# Antibody Fv variants against a ribonuclease P protein

The target is the ribonuclease P protein component from Propionibacteriaceae.

Target sequence: MLPAALRMRSAAEFRRTISSGVRSGRSTLVVHAHQPVTDGGGTTTVGFVVSKAVGGAVVRNRVKRRLRHLSVPLLAETPAGTRVVVRALPPAATAPELGNDLRGAWHGCLRKLAAYRPKQPAPETARR

Starting Fv, numbered sequentially along each chain: VH: QVQLVQSGAEVKKPGASVKVSCKASGYSIDVYDLNWMRQAPGQGLEWMGWIITVIDSPTYADKFQGRVTFTLDTSISTAYMELSRLRSDDTAVYYCAREALTDYPGALEKWGQGTLVTVSS VL: DVVMTQSPLSLPVTLGQPASISCRSSQSLLNRFGTNLLHWYLQKPGQSPQLLIYLASNRAWGVPDRFSGSGSGTDFTLKISRVEAEDVGVYYCMQTVQTPFTFGQGTKLEIK

All structures and binding outcomes here come from prediction, not measurement.

## The heavy-chain CDR-H2 region

In round 1, replacing heavy-chain Ser57 to Glu is predicted to weaken binding greatly. In the starting design, which serves as the parent, this CDR-H2 serine hydrogen-bonds to target Arg15. Glutamate could in principle pair with arginine, but the variant cannot be placed reliably on the target. The longer side chain may not fit a geometry that suits a short hydroxyl, and Ser57 stays.

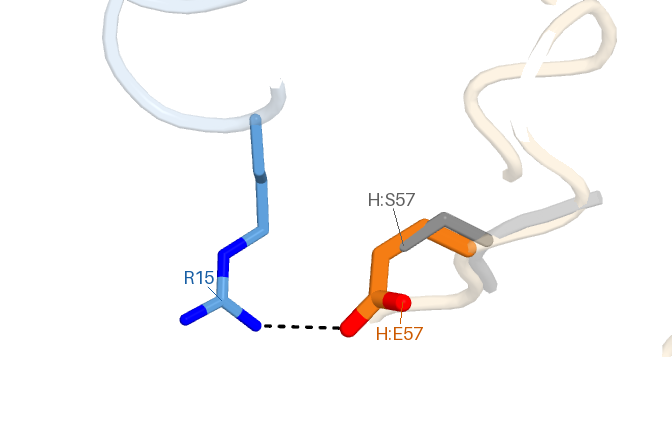
Heavy-chain Ser57 to Glu beside target Arg15, with the old side chain in gray, the new one in orange and the target in blue. The close-ups each come from a single predicted structure, whose polar contacts are dashed; the text follows the consensus of the predictions, so the two can differ.

Round 2 changes heavy-chain Ile55 to Pro, which is expected to reduce affinity sharply. Isoleucine rests against target Phe14, Arg15 and Val49, spanning a helix and a strand, whereas the variant has no dependable binding mode. Proline offers less nonpolar reach and restricts the backbone, and either could disturb this fit. The parent is kept.

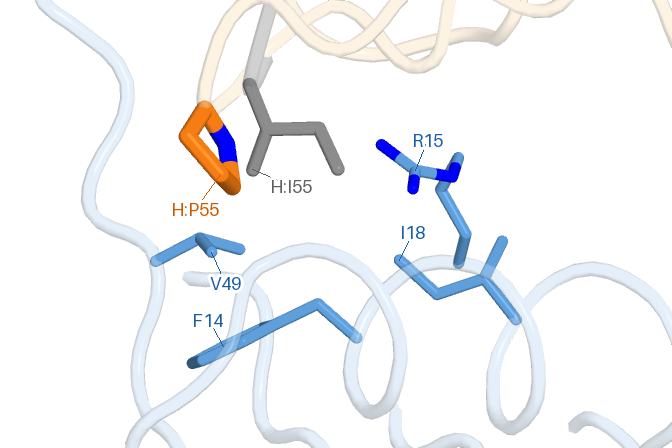
Heavy-chain Ile55 to Pro, with target Phe14, Arg15, Ile18 and Val49.

Heavy-chain Pro58 to Asp, in round 3, is expected to hurt badly. The parent hydrogen-bonds to target Arg15 through the backbone of Pro58, and the variant's placement is too uncertain to assign contacts. Aspartate has the same backbone carbonyl, so the loss may reflect the missing rigidity of proline or the added charge. The replacement is dropped.

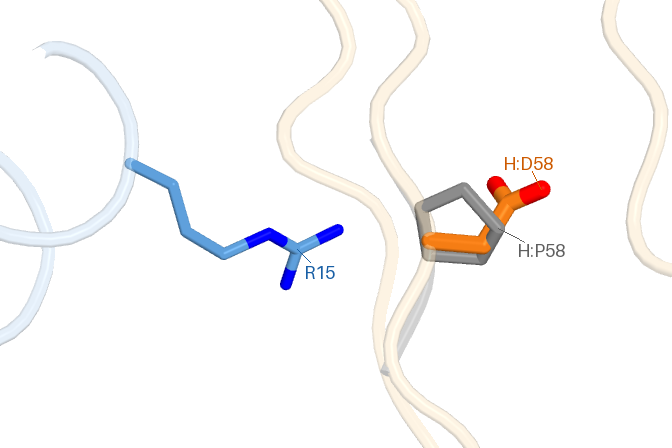
Heavy-chain Pro58 to Asp near target Arg15.

Round 4 combines heavy-chain Asp33 to Thr with heavy-chain Val54 to Ala, and the pair is predicted to weaken binding substantially. In the parent, Asp33 of CDR-H1 forms a salt bridge with target Arg87, while Val54 lies against that arginine and target Val49. No trustworthy complex emerges for the variant. Threonine removes the charge and alanine removes nonpolar surface, but their effects cannot be separated. Neither is carried forward.

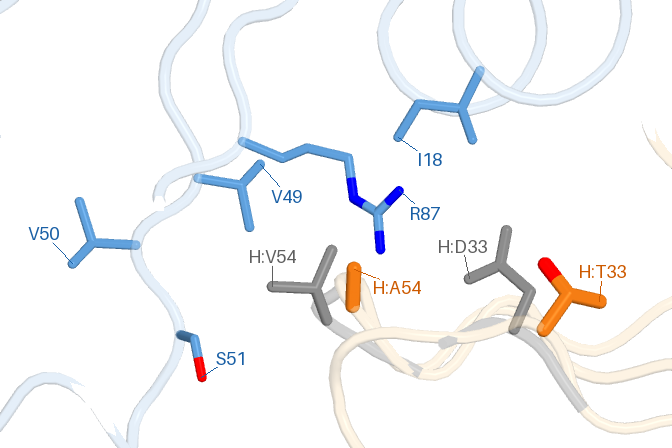
Heavy-chain Asp33 to Thr and Val54 to Ala, with target Ile18, Val49, Ser51 and Arg87.

In round 5, heavy-chain Val54 to Trp is expected to reduce affinity by a wide margin. The compact valine contact with target Val49 and Arg87 gives way to a poorly defined complex. These strand residues probably leave too little room for an indole ring. Valine, which lies between alanine and tryptophan in size, remains in the parent.

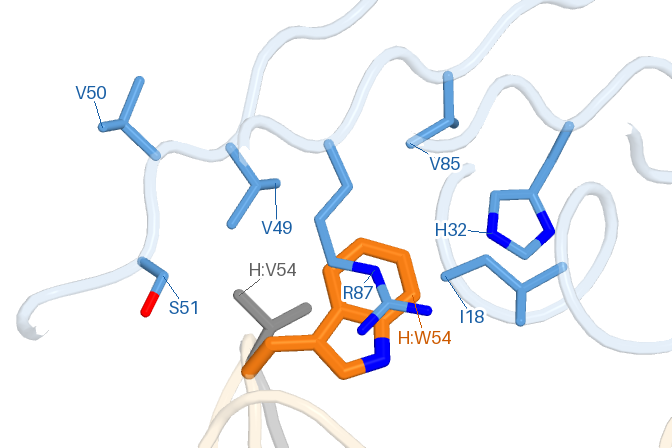
Heavy-chain Val54 to Trp among target residues including Ile18, His32, Val49, Val85 and Arg87.

Round 6 introduces heavy-chain Ile52 to Glu and is expected to hurt severely. Isoleucine sits against Arg15 and Ile18 on the target helix, and with glutamate the Fv finds no convincing position. Placing a carboxylate in a largely nonpolar contact plausibly costs more than the nearby arginine can repay. Ile52 is retained.

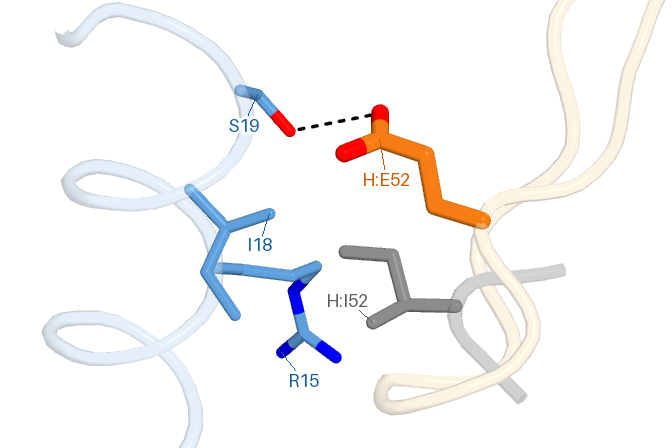
Heavy-chain Ile52 to Glu facing target Arg15, Ile18 and Ser19.

Heavy-chain Ile52 to Ser and heavy-chain Leu101 to Lys come together in round 7, where they are predicted to weaken binding greatly. The parent uses Ile52 against target Arg15 and Ile18, and Leu101 of CDR-H3 against target Val30. The variant's contacts cannot be read with confidence. Each replacement makes a hydrophobic position polar, so either or both could be responsible, and the parent is unchanged.

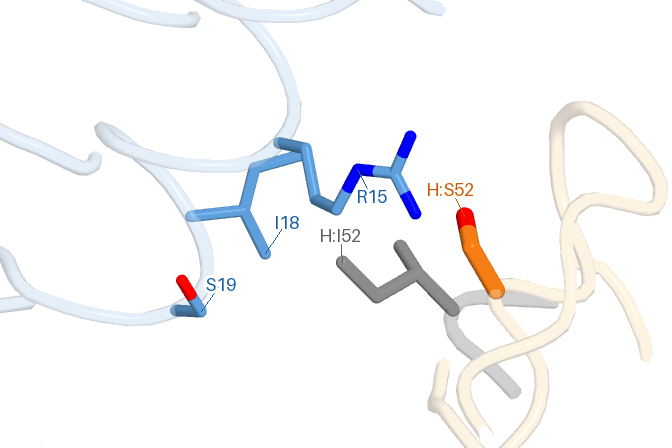
Heavy-chain Ile52 to Ser, with the variant superimposed on the parent's pose beside target Arg15, Ile18 and Ser19.

## The light-chain loops, CDR-H2 and CDR-H3

Round 8 changes light-chain Phe33 to Tyr, which is expected to enhance affinity greatly. Phenylalanine in CDR-L1 lies against target Val22, Leu113 and Tyr116. Tyrosine keeps these contacts, also meets target His34, and hydrogen-bonds to His34 and the backbone of target Gln35. The site appears to suit a ring that covers the nonpolar patch while presenting a hydroxyl to its polar edge.

Elsewhere, the backbone of heavy-chain Asp30 gains a hydrogen bond to target Arg87 and heavy-chain Pro105 settles against target Ser19, while light-chain Arg32 loses contact with target Tyr116. This variant becomes the parent.

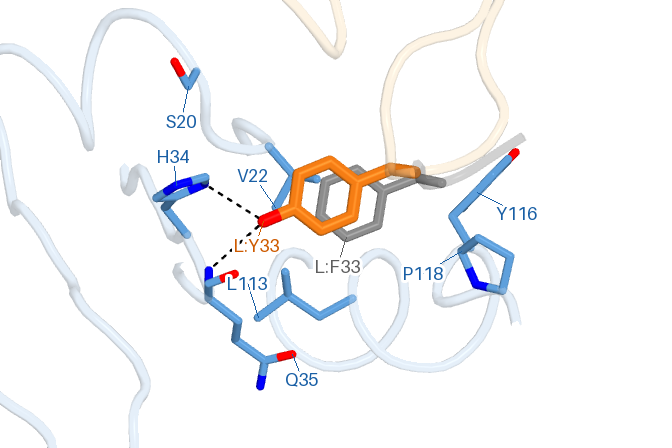
Light-chain Phe33 to Tyr, with target Val22, His34, Gln35, Leu113 and Tyr116.

In round 9, heavy-chain Ile52 to Met together with light-chain Ser28 to Lys is expected to reduce affinity sharply. Methionine still touches target Arg15 and Ile18 and also reaches Ser19, while light-chain position 28 has no persistent target contact before or after. However, target Arg87 loses its hydrogen bonds to heavy-chain Thr53 and the backbone of heavy-chain Asp30.

The branched isoleucine may help hold the neighboring loops in register, which would fit the results with glutamate and serine as well. A contribution from the lysine, placed near an arginine-rich target, cannot be excluded. Both replacements are discarded.

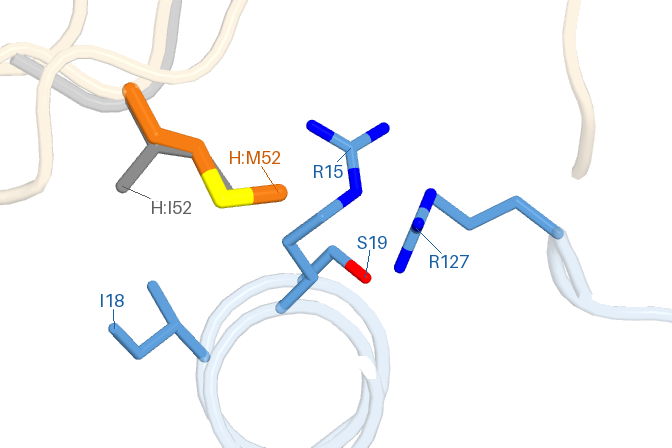
Heavy-chain Ile52 to Met, with target Arg15, Ile18, Ser19 and Arg127.

Heavy-chain Ala100 to Gly, in round 10, is predicted to leave binding about the same. The backbone of this CDR-H3 alanine hydrogen-bonds to target Arg23, whereas glycine makes no lasting contact. Heavy-chain Ile55 gains contact with target Phe14, while packing lapses between heavy-chain Pro105 and target Ser19 and between light-chain Tyr33 and target His34. These shifts may be minor or may offset one another. The parent keeps Ala100.

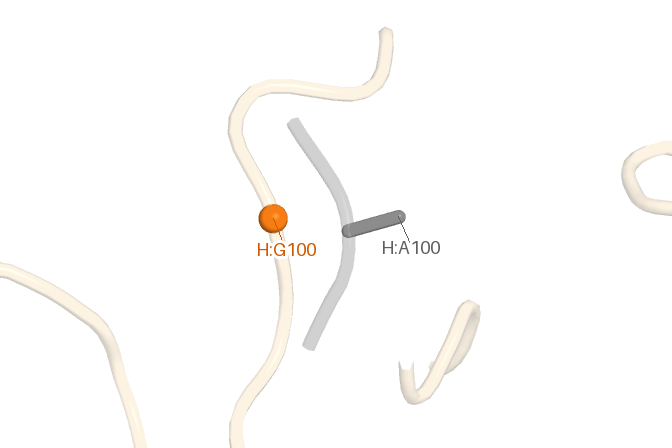
Heavy-chain Ala100 to Gly, with no target residue near enough to be drawn.

Round 11 pairs light-chain Thr99 to Ser with light-chain Phe101 to Tyr, a combination that is expected to help. Neither CDR-L3 position engages the target steadily in the parent. Ser99 still does not, but Tyr101 hydrogen-bonds to Arg128 at the target's C terminus. Meanwhile, heavy-chain Ile55 loses contact with target Arg15. The added tyrosine hydroxyl is a plausible source of the gain, although chain ends are often mobile and neither replacement is tested alone. Both pass into the new parent.

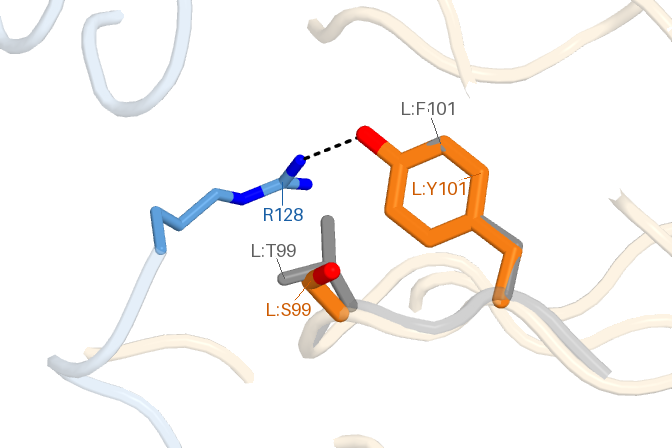
Light-chain Thr99 to Ser and Phe101 to Tyr, with target Arg128.

## Heavy-chain CDR-H1

In round 12, heavy-chain Asp30 to Ser is predicted to weaken binding substantially. Aspartate rests against target Ser51 and hydrogen-bonds to it and to the backbone of target Lys52, while its own backbone bonds to target Arg87. Serine preserves only the hydrogen bond to Ser51. Contacts also disappear between heavy-chain Thr74 and target Lys52 and between light-chain Tyr33 and target Tyr116.

Heavy-chain Val54 now touches target Ser51 and the backbone of heavy-chain Ser57 bonds to target Arg15, apparently without making up the loss. The carboxylate's reach and charge probably suit the start of the target helix at Lys52, since helix N termini expose backbone amides. Asp30 stays.

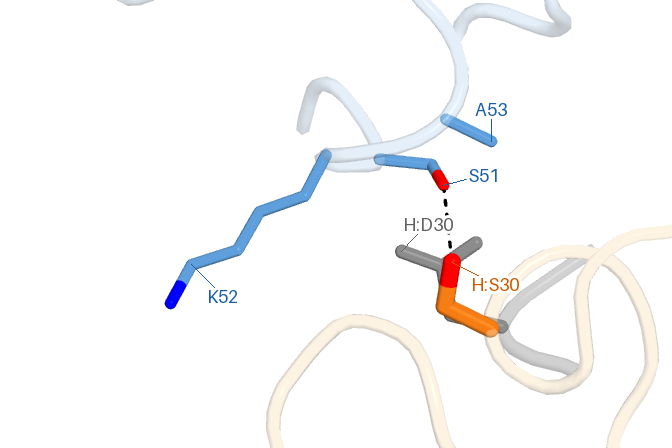
Heavy-chain Asp30 to Ser beside target Ser51, Lys52 and Ala53.

Round 13 changes heavy-chain Ser28 to Ala and is expected to enhance affinity. Both side chains only graze target Ala53, so the contacts do not explain the improvement. Ala28 is carried forward in the new parent.

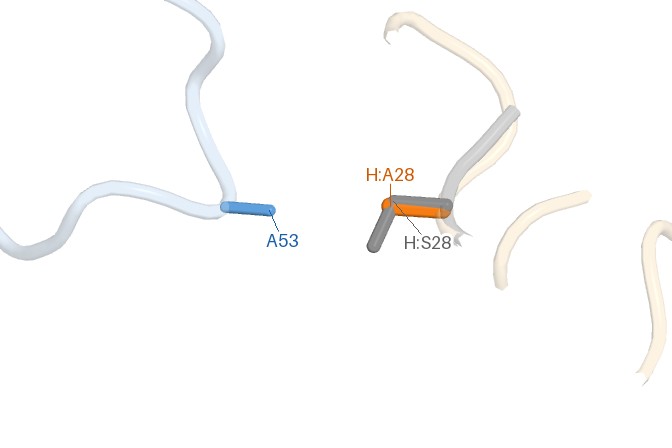
Heavy-chain Ser28 to Ala near target Ala53.

## Light-chain CDR-L1

Light-chain Tyr33 to Met, in round 14, is expected to hurt. Methionine maintains contact with target Leu113 and Tyr116, but gives up the packing against Val22 and His34 and the hydrogen bonds to His34 and the Gln35 backbone. A flexible nonpolar chain seems to satisfy only part of this site, and the parent retains tyrosine.

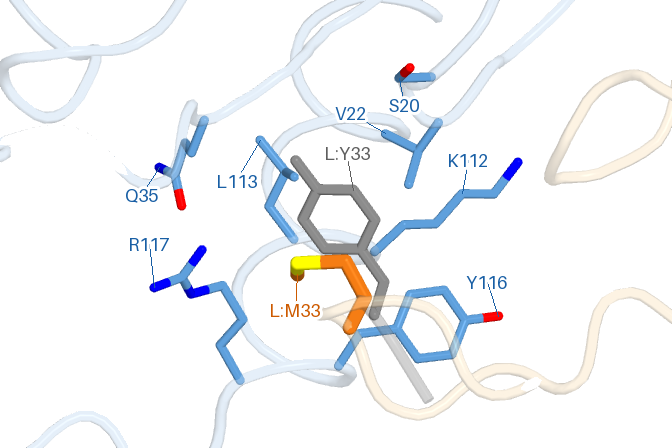
Light-chain Tyr33 to Met, with target Val22, Gln35, Leu113 and Tyr116.

In round 15, light-chain Tyr33 to Phe is predicted to weaken binding. The ring still covers target Val22, Leu113 and Tyr116, but its interactions with His34 and Gln35 are gone. Light-chain Arg32 trades contact with target Pro36 for Tyr116, and heavy-chain Ile55 gains target Phe14. Heavy-chain Tyr104 and Pro105 lose target Gly21 and Ser19, respectively. Because only the hydroxyl is removed, this round supports the inference from round 8 that its hydrogen bonds matter. Tyr33 is kept.

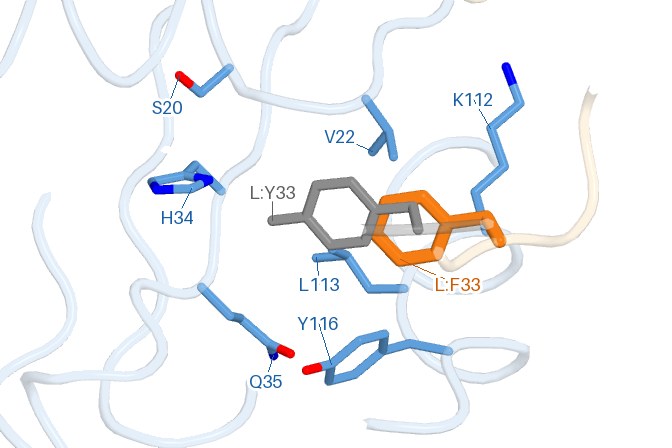
Light-chain Tyr33 to Phe, with target Val22, His34, Gln35, Leu113 and Tyr116.

## The whole interface

The best design overall is the parent from round 13, which carries heavy-chain Ser28 to Ala and light-chain Phe33 to Tyr, Thr99 to Ser and Phe101 to Tyr. Together these replacements are predicted to strengthen binding greatly relative to the start, and the interface is modelled with confidence.

Final Fv: VH: QVQLVQSGAEVKKPGASVKVSCKASGYAIDVYDLNWMRQAPGQGLEWMGWIITVIDSPTYADKFQGRVTFTLDTSISTAYMELSRLRSDDTAVYYCAREALTDYPGALEKWGQGTLVTVSS VL: DVVMTQSPLSLPVTLGQPASISCRSSQSLLNRYGTNLLHWYLQKPGQSPQLLIYLASNRAWGVPDRFSGSGSGTDFTLKISRVEAEDVGVYYCMQTVQSPYTFGQGTKLEIK

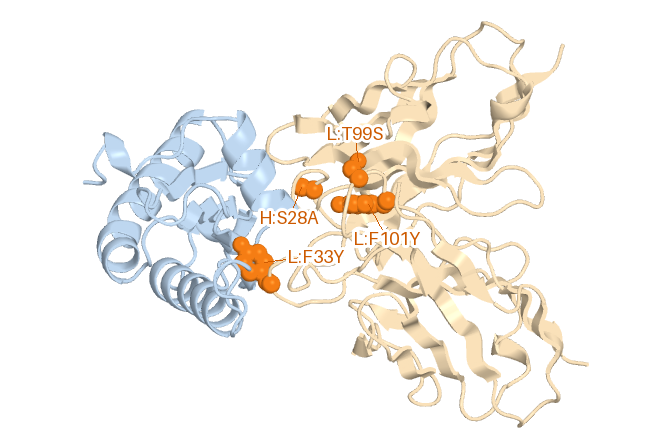
The whole final complex, with the target in pale blue, the binder in pale orange and the side chains that differ from the start as orange spheres.

In the light chain, the predictions favor tyrosine at position 33, with its ring against target Val22, Leu113 and Tyr116 and its hydroxyl within reach of His34 and the Gln35 backbone. Light-chain Ser99 and Tyr101 are favored as a pair, although the bond to target Arg128 is not among the final model's steady contacts.

In the heavy chain, they favor aspartate at position 30 beside target Ser51 and Lys52, and alanine at position 28 for reasons that remain unclear. Branched aliphatic side chains at positions 52, 54 and 55 suit the target surface around Ile18 and Val49, while the small Ser57 and rigid Pro58 are preferred near target Arg15. The final model also has salt bridges from heavy-chain Asp33, Glu99 and Asp103 to target Arg87, Arg23 and Lys112, respectively, and places heavy-chain Leu101 against target Val30, though no round isolates these contributions.

Despite the target's many arginines, the predictions disfavor new acidic residues at heavy-chain positions 52, 57 and 58. They also argue against a bulky ring at heavy-chain position 54, proline at 55, a shorter neutral residue at 30, and loss of the tyrosine hydroxyl at light-chain position 33. Overall, they favor preserving the close fit of CDR-H2 and adding polar groups where a target partner is already within reach.